# Tuning a helical minibinder against a MarR family regulator

A tryptophan sits near one end of the site on this target, a DNA-binding MarR family transcriptional regulator from Actinomycetota. From there a helix presents a run of small and hydrophobic side chains, followed by a cluster of aspartates and arginines.

Target sequence: MTTSTTPPPQTMTRWLTTEQQVLWRSFLGGATVFFDQLDRDLRREHDISMPEYEILVRLSEAEDQTLRMAVIASSVAHSRSRVTHTIARMEKAGLVERASCLSDGRGVNAHLTEAGMDKLRDAAHTHVTGVREYLLDNATDEEFEVIGRVFERVVTALGGHRM

The starting minibinder, 81 residues long: MTQAEMVEYVEAIIARLFSDPNVSPEKRAAQNRYSRLGLRFVRGEKTPELAEEIRAAADRLIDEFDFNGMKLKLLTTLILQ

Modelled complex:
């Protein structure tokens, strides 16, 4: 699974060492509980889930605060049925709405409302506090910088165009 | 990490993720099925067929019961190690 070196000519699986396997499992378990805690804090304090928060962020960064539903699904890496359900909940809560003026009528757009932007601004304090407390306070500045550079390279190696 | 330590590690994470006591009987059953399948794999039943059952059980939780997909995909990756 680690591919930081020149690919082998073709034949042999480069298995993780025992030490690498322990670290890999620590990453998976740590990431799981980290994201679980961020989600819990958002639900408790703002009545939104982590996926809803991610959608608010994506919309706030988009031109005219509007994205097609298919673009939202790909950007947050969720199934279409899950994104449809999530958007429906957010629409009922007044956080998003269909953006009819910017579409050609063939797809469904989601537009961030003023209430949705206000929710994002309030929730961002909770989210950043959690990222700080649960991740950054458990790392040195150098460790966090290394993490950022590693995942930048991972994105480049696997996709490149998503950014 | 020993097998016993891995089982305890995964059990603790599962218990955390499925800690809400106020879920429907159908959601509870889906959570329990995912958990039982996952622990069989961690305890040594490491077959491709069981791995696919675990992925399907995770997908059901995400799609039918509004479980957060990021957390469950990470946990499933951990289980299938």
């Amino acid at each position: 699974m680690t591919t930081s070196t020149t690919p082998p000519p073709q034949t042999m699986t480069r298995w993780l060492t025992t030490e690498q396997q322990v670290l890999w499992r620590s990453f998976l378990g740590g990431a799981t509980v980290f994201f679980d805690q961020l989600d819990r804090d958002l639900r408790r304090e703002h009545d939104i889930s982590m996926p809803e928060y991610e959608i608010l962020v994506r919309l706030s960064e988009a031109e005219d605060q509007t994205l097609r539903m298919a673009v939202i699904a790909s950007s947050v890496a969720h199934s279409r049925s899950r994104v449809t359900h999530t958007i429906a909940r957010m629409e009922k809560a007044g956080l998003v709405e269909r953006a009819s003026c910017l579409s050609d009528g063939r797809g469904v757009n989601a537009h961030l409302t003023e209430a949705g932007m206000d929710k994002l601004r309030d929730a961002a304090h909770t989210h950043v506090t959690g990222v700080r407390e649960y991740l950054l306070d458990n790392a040195t500045d150098e460790e966090f910088e290394v993490i950022g550079r590693v995942f930048e390279r991972v994105v480049t190696a696997l996709g490149g165009h998503r950014m | 990490m020993t097998q016993a330590e891995m089982v305890e590690y995964v059990e603790a994470i599962i218990a955390r993720l499925f800690s809400d006591p106020n879920v429907s009987p159908e959601k509870r059953a889906a959570q329990n099925r995912y958990s039982r399948l996952g622990l069989r794999f961690v305890r040594g039943e490491k077959t491709p067929e069981l791995a696919e059952e675990i992925r399907a059980a995770a997908d059901r939780l995400i799609d039918e019961f509004d479980f957060n997909g990021m957390k469950l995909k990470l946990l499933t990756t951990l289980i299938l190690q």

All structures and outcomes here are computed predictions, untested by experiment.

The starting binder meets the site mainly through helices 1 and 4. From helix 1, M6, Y9, I13, R16 and L17 follow the target from R25 to R40. From helix 4, M70, L74, T77 and L78 cover a patch formed by target L28, A31, T32 and F35, while K71 pairs with target D36 and D39. All mutations are in the binder, and each trial is built on and compared with the best design so far, the incumbent.

## Trial 1: L74→V + L78→I

L74→V + L78→I ranks far lower than the starting design, which remains the incumbent. In helix 4, L74 rests against target A31, T32 and F35, and L78 against target R25 and L28. The variant cannot be placed reliably on the target. Both replacements are hydrophobic but branch at the β-carbon, which changes their reach and suits a helix less well. Shape probably matters here, though the pair does not reveal which mutation is responsible.

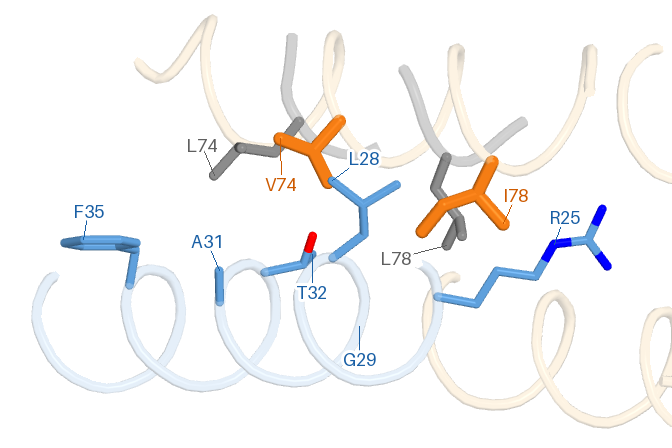
L74→V + L78→I, with old side chains in gray, new ones in orange, and target residues including L28, T32 and F35 in blue. These views use one predicted model apiece and draw its polar contacts as dashes; only those that persist from model to model count as bonds in the text.

## Trial 2: L75→F + Q81→M

With L75→F + Q81→M the ranking is about the same, so neither is kept. L75 only grazes target T32, whereas phenylalanine lies against it and has a backbone hydrogen bond to it. At the binder's C-terminus, methionine trades glutamine's hydrogen bond to target W24 and contact with L28 for packing against W24 and R25. Binder Y9 and L74 also lose touch with target G29 and T32, respectively, so gains and losses may cancel.

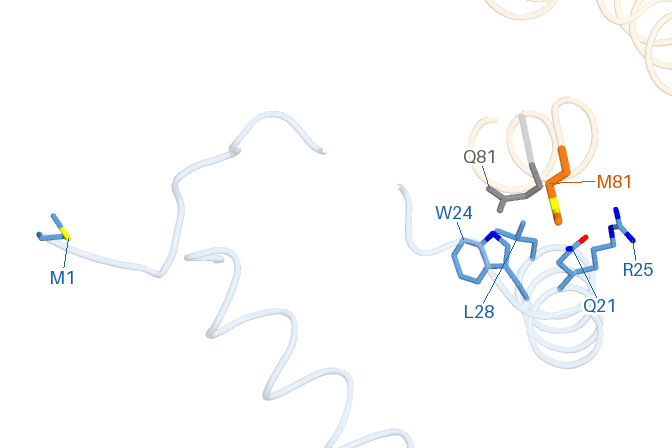
Q81→M beside target W24, R25 and L28.

## Trial 3: L78→M

On its own, L78→M ranks far lower and is discarded. Leucine sits against target R25 and L28, while the methionine variant has no dependable binding geometry. Methionine is similarly greasy but unbranched and more flexible, which suggests that this spot depends on leucine's compact, forked tip.

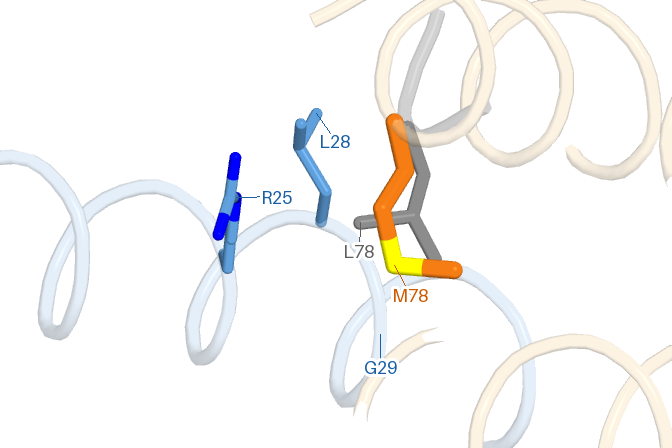
L78→M with target R25, L28 and G29.

## Trial 4: Y9→W + L75→Q

The pair Y9→W + L75→Q ranks far below the incumbent and is dropped. In helix 1, Y9 lies over target G29 and hydrogen-bonds to the backbone of target R25, while binder L75 just brushes target T32. No trustworthy complex emerges for the variant. Tryptophan lacks the hydroxyl and may be too broad for the space above the glycine, and glutamine adds polarity beside a hydrophobic face. Either could be the cause.

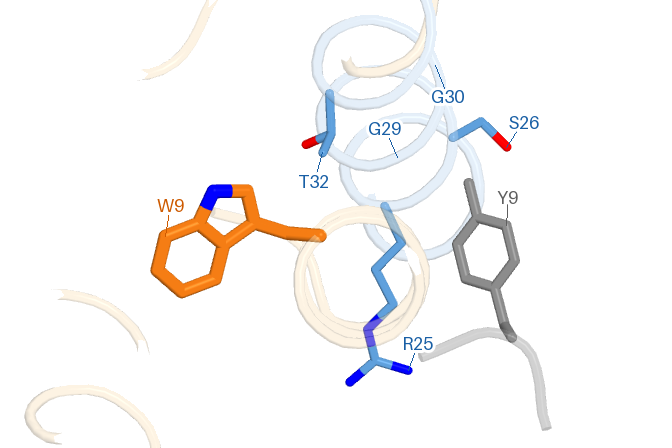
Y9→W, overlaid on the earlier design's pose, near target R25, S26 and G29.

## Trial 5: M70→I + L74→R

M70→I + L74→R ranks much lower, leaving the starting design in place. Both original helix 4 residues touch target F35, and L74 also covers target A31 and T32. The variant's position is too uncertain to read contacts from. Burying a long, charged arginine in this largely apolar patch is a plausible cost, although the isoleucine may contribute.

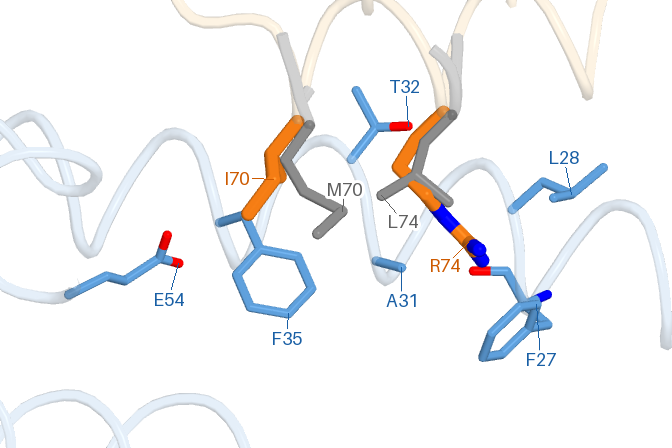
M70→I + L74→R, superimposed on the earlier design's pose, with target A31, T32 and F35.

## Trial 6: F67→E

F67→E ranks higher and becomes the incumbent. In the loop before helix 4, F67 makes only glancing contact with target R82, and glutamate has no persistent target partner. Elsewhere, binder R16 is no longer close to the like charge of target R40, and binder K71 loses its salt bridge to target D39. Less repulsion, or a loop better suited to solvent, might help, but the contacts do not clearly explain the gain.

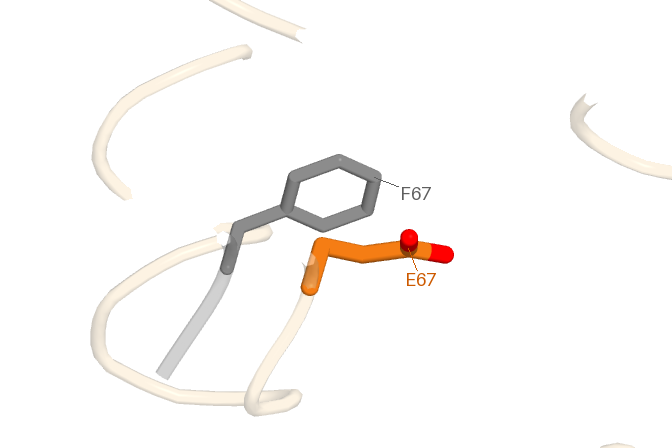
F67→E, with no target residue near enough to be drawn.

## Trial 7: M6→F + L75→F

Together, M6→F + L75→F rank higher, and both are carried forward. In helix 1, F6 leans on target R25 as methionine did, and an aromatic ring is generally a good neighbor for arginine. Binder position 75, which by now has a backbone hydrogen bond to target T32, keeps it and adds packing there. Binder L74 loses contact with target T32, and binder Q81 with target L28. The rings may cover the target helix better, but neither can be credited separately.

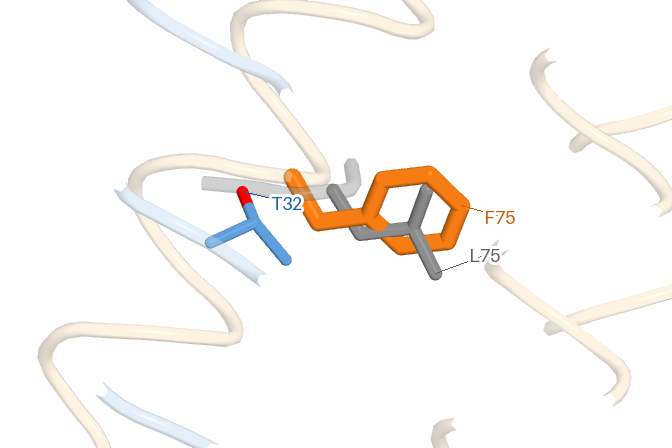
L75→F next to target T32.

## Trial 8: F75→V + L78→M

F75→V + L78→M ranks far lower, and the incumbent stands. Valine scarcely reaches target T32, giving up both the packing and the backbone hydrogen bond. M78 retains target L28 but not R25, and binder I13 loses target V33. A new hydrogen bond from binder D63 to target S79 and restored contact between binder L74 and target T32 do not compensate. Since L78→M alone is so damaging in trial 3, it may account for much of this drop.

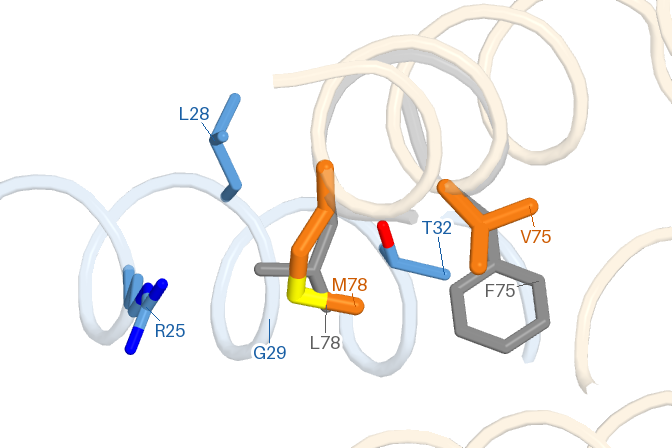
F75→V + L78→M with target R25, L28 and T32.

## Trial 9: M1→I + F75→N

The design carrying M1→I + F75→N ranks much lower and is set aside. The binder's N-terminal methionine only skims target V22 and R25, whereas F75 is seated against target T32. The variant yields no credible docked arrangement. Asparagine, polar and a poor helix former, seems the likelier culprit, but it is not tested alone.

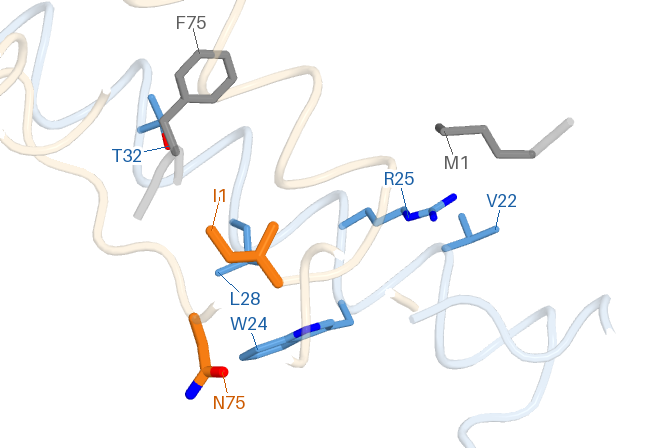
M1→I + F75→N, laid over the earlier design's pose, with target V22, R25 and T32.

## Trial 10: A4→K + K71→A

A4→K + K71→A ranks higher and takes over as the incumbent. Position 4, in helix 1, has no lasting target contact before or after. In helix 4, alanine still touches target D36 but gives up lysine's salt bridge to it, and binder R16 loses its own bridge to that aspartate. Meanwhile binder N68 gains a hydrogen bond to the backbone of target F35, and binder L74 and Q81 regain target T32 and L28, respectively.

Exposed salt bridges often contribute little, and a small, helix-friendly alanine may let its neighbors settle more snugly. An indirect benefit from K4 remains possible.

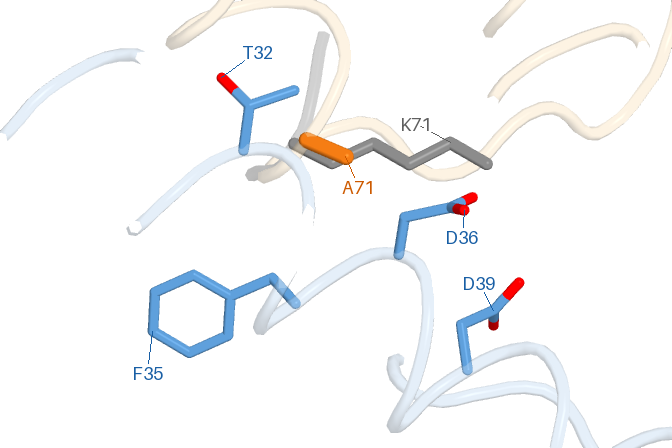
K71→A among target T32, F35, D36 and D39.

## Trial 11: D66→S + N68→Y

With D66→S + N68→Y the design ranks far lower, so the loop before helix 4 stays as it is. In the incumbent, D66 forms salt bridges with target R43 and R89, plus a backbone hydrogen bond to R43. Binder N68 bonds to the backbone of target F35 and rests against D39. The variant has no well-defined placement. Serine removes the complementary charge and tyrosine replaces a compact amide with a bulky ring, and either could unseat the loop.

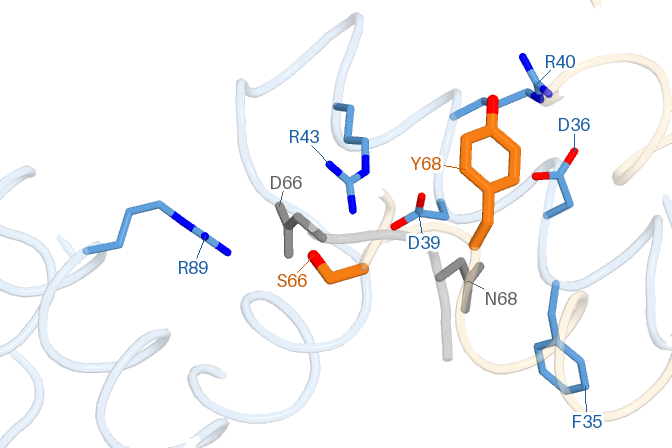
D66→S + N68→Y, overlaid on the earlier design's pose, with target F35, D39, R43 and R89.

## Trial 12: R55→E + F75→L

R55→E + F75→L ranks about level with the incumbent and is not adopted. Position 55, in helix 3, makes no sustained target contact with either charge. Leucine at 75 keeps the backbone hydrogen bond to target T32 but loses the packing, while binder I13 picks up target G29 and T32, perhaps in compensation.

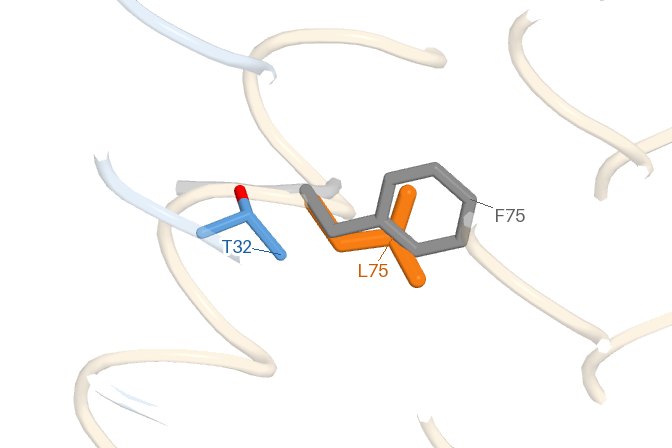
F75→L beside target T32.

## Trial 13: M1→Q + F75→L

M1→Q + F75→L leaves the ranking essentially unchanged, and the incumbent stays. The N-terminal glutamine adds a hydrogen bond to target R25, which methionine only grazed, and binder L75 and I13 behave as in trial 12. Both trials suggest that leucine serves about as well as phenylalanine at 75. That hints at a role for F6 in trial 7, without isolating it.

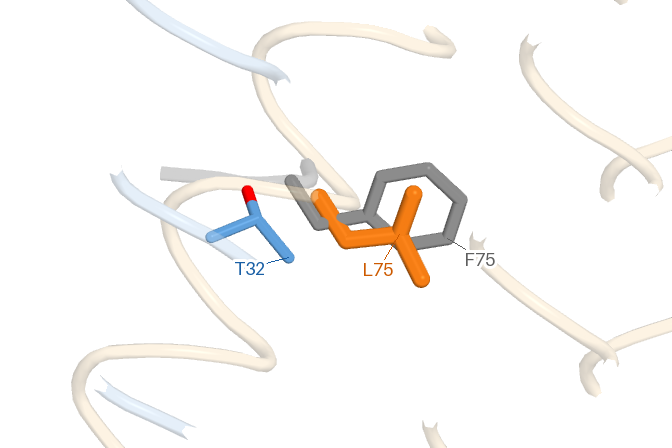
F75→L and the neighboring target residue T32.

## Trial 14: A12→Q

A12→Q ranks about the same and is not retained. Neither side chain at this helix 1 position engages the target consistently, which probably explains why a larger, polar residue is tolerated.

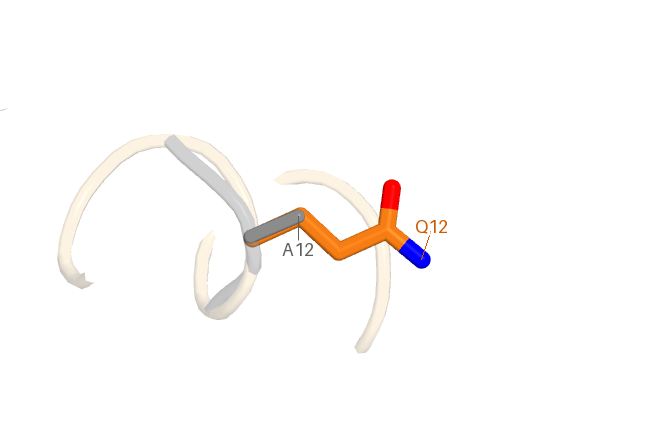
A12→Q, with no target residue within drawing distance.

## Trial 15: L78→V

L78→V ranks far lower, so leucine stays. Valine still touches target L28 but no longer reaches R25. Binder Y9, I13 and Q81 also lose their contacts with target G29, V33 and L28, respectively. Taken with the methionine result, this suggests that leucine's particular shape helps seat both interface helices.

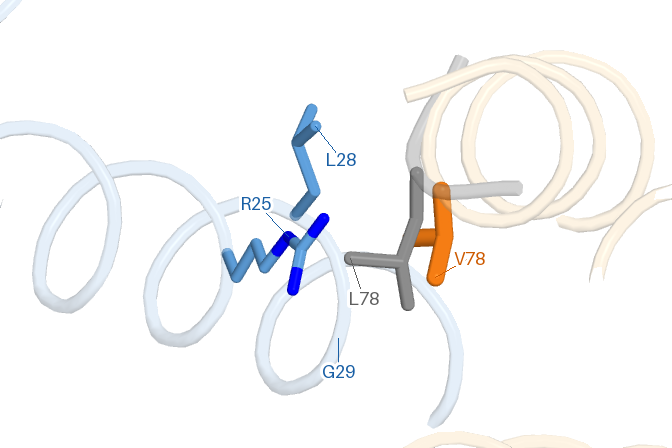
L78→V facing target R25, L28 and G29.

## The final design

The best design comes from trial 10 and carries A4→K + M6→F + F67→E + K71→A + L75→F. It ranks far higher than the start, and its interface is predicted with confidence.

Final sequence: MTQKEFVEYVEAIIARLFSDPNVSPEKRAAQNRYSRLGLRFVRGEKTPELAEEIRAAADRLIDEFDENGMALKLFTTLILQ

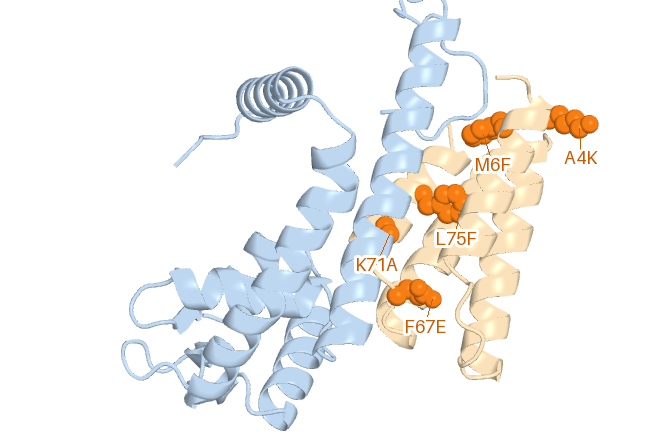
The whole final complex, with the target in pale blue, the binder in pale orange and side chains that differ from the start as orange spheres.

## What this target wants

The predictions favor a closely fitted hydrophobic face along the target helix from R25 to F35. The clearest requirement is leucine at binder position 78, against target R25 and L28, where methionine and valine each rank far lower. Binder L74 and M70 near target F35, and binder Y9 over target G29, also look worth keeping, though that evidence comes from paired mutations. Binder position 75 accepts phenylalanine or leucine beside target T32, and phenylalanine at binder position 6 appears to suit target R25.

At the charged end of the site, the favored binder has a polar loop: D66 facing target R43 and R89, N68 reaching the target backbone, and glutamate in place of phenylalanine at 67. Alanine suffices at binder position 71, with no salt bridge to target D36.

The predictions argue against reshaping L78 and, less certainly, against β-branching or charge at binder position 74, polar side chains at 75, and replacing the loop's aspartate and asparagine together.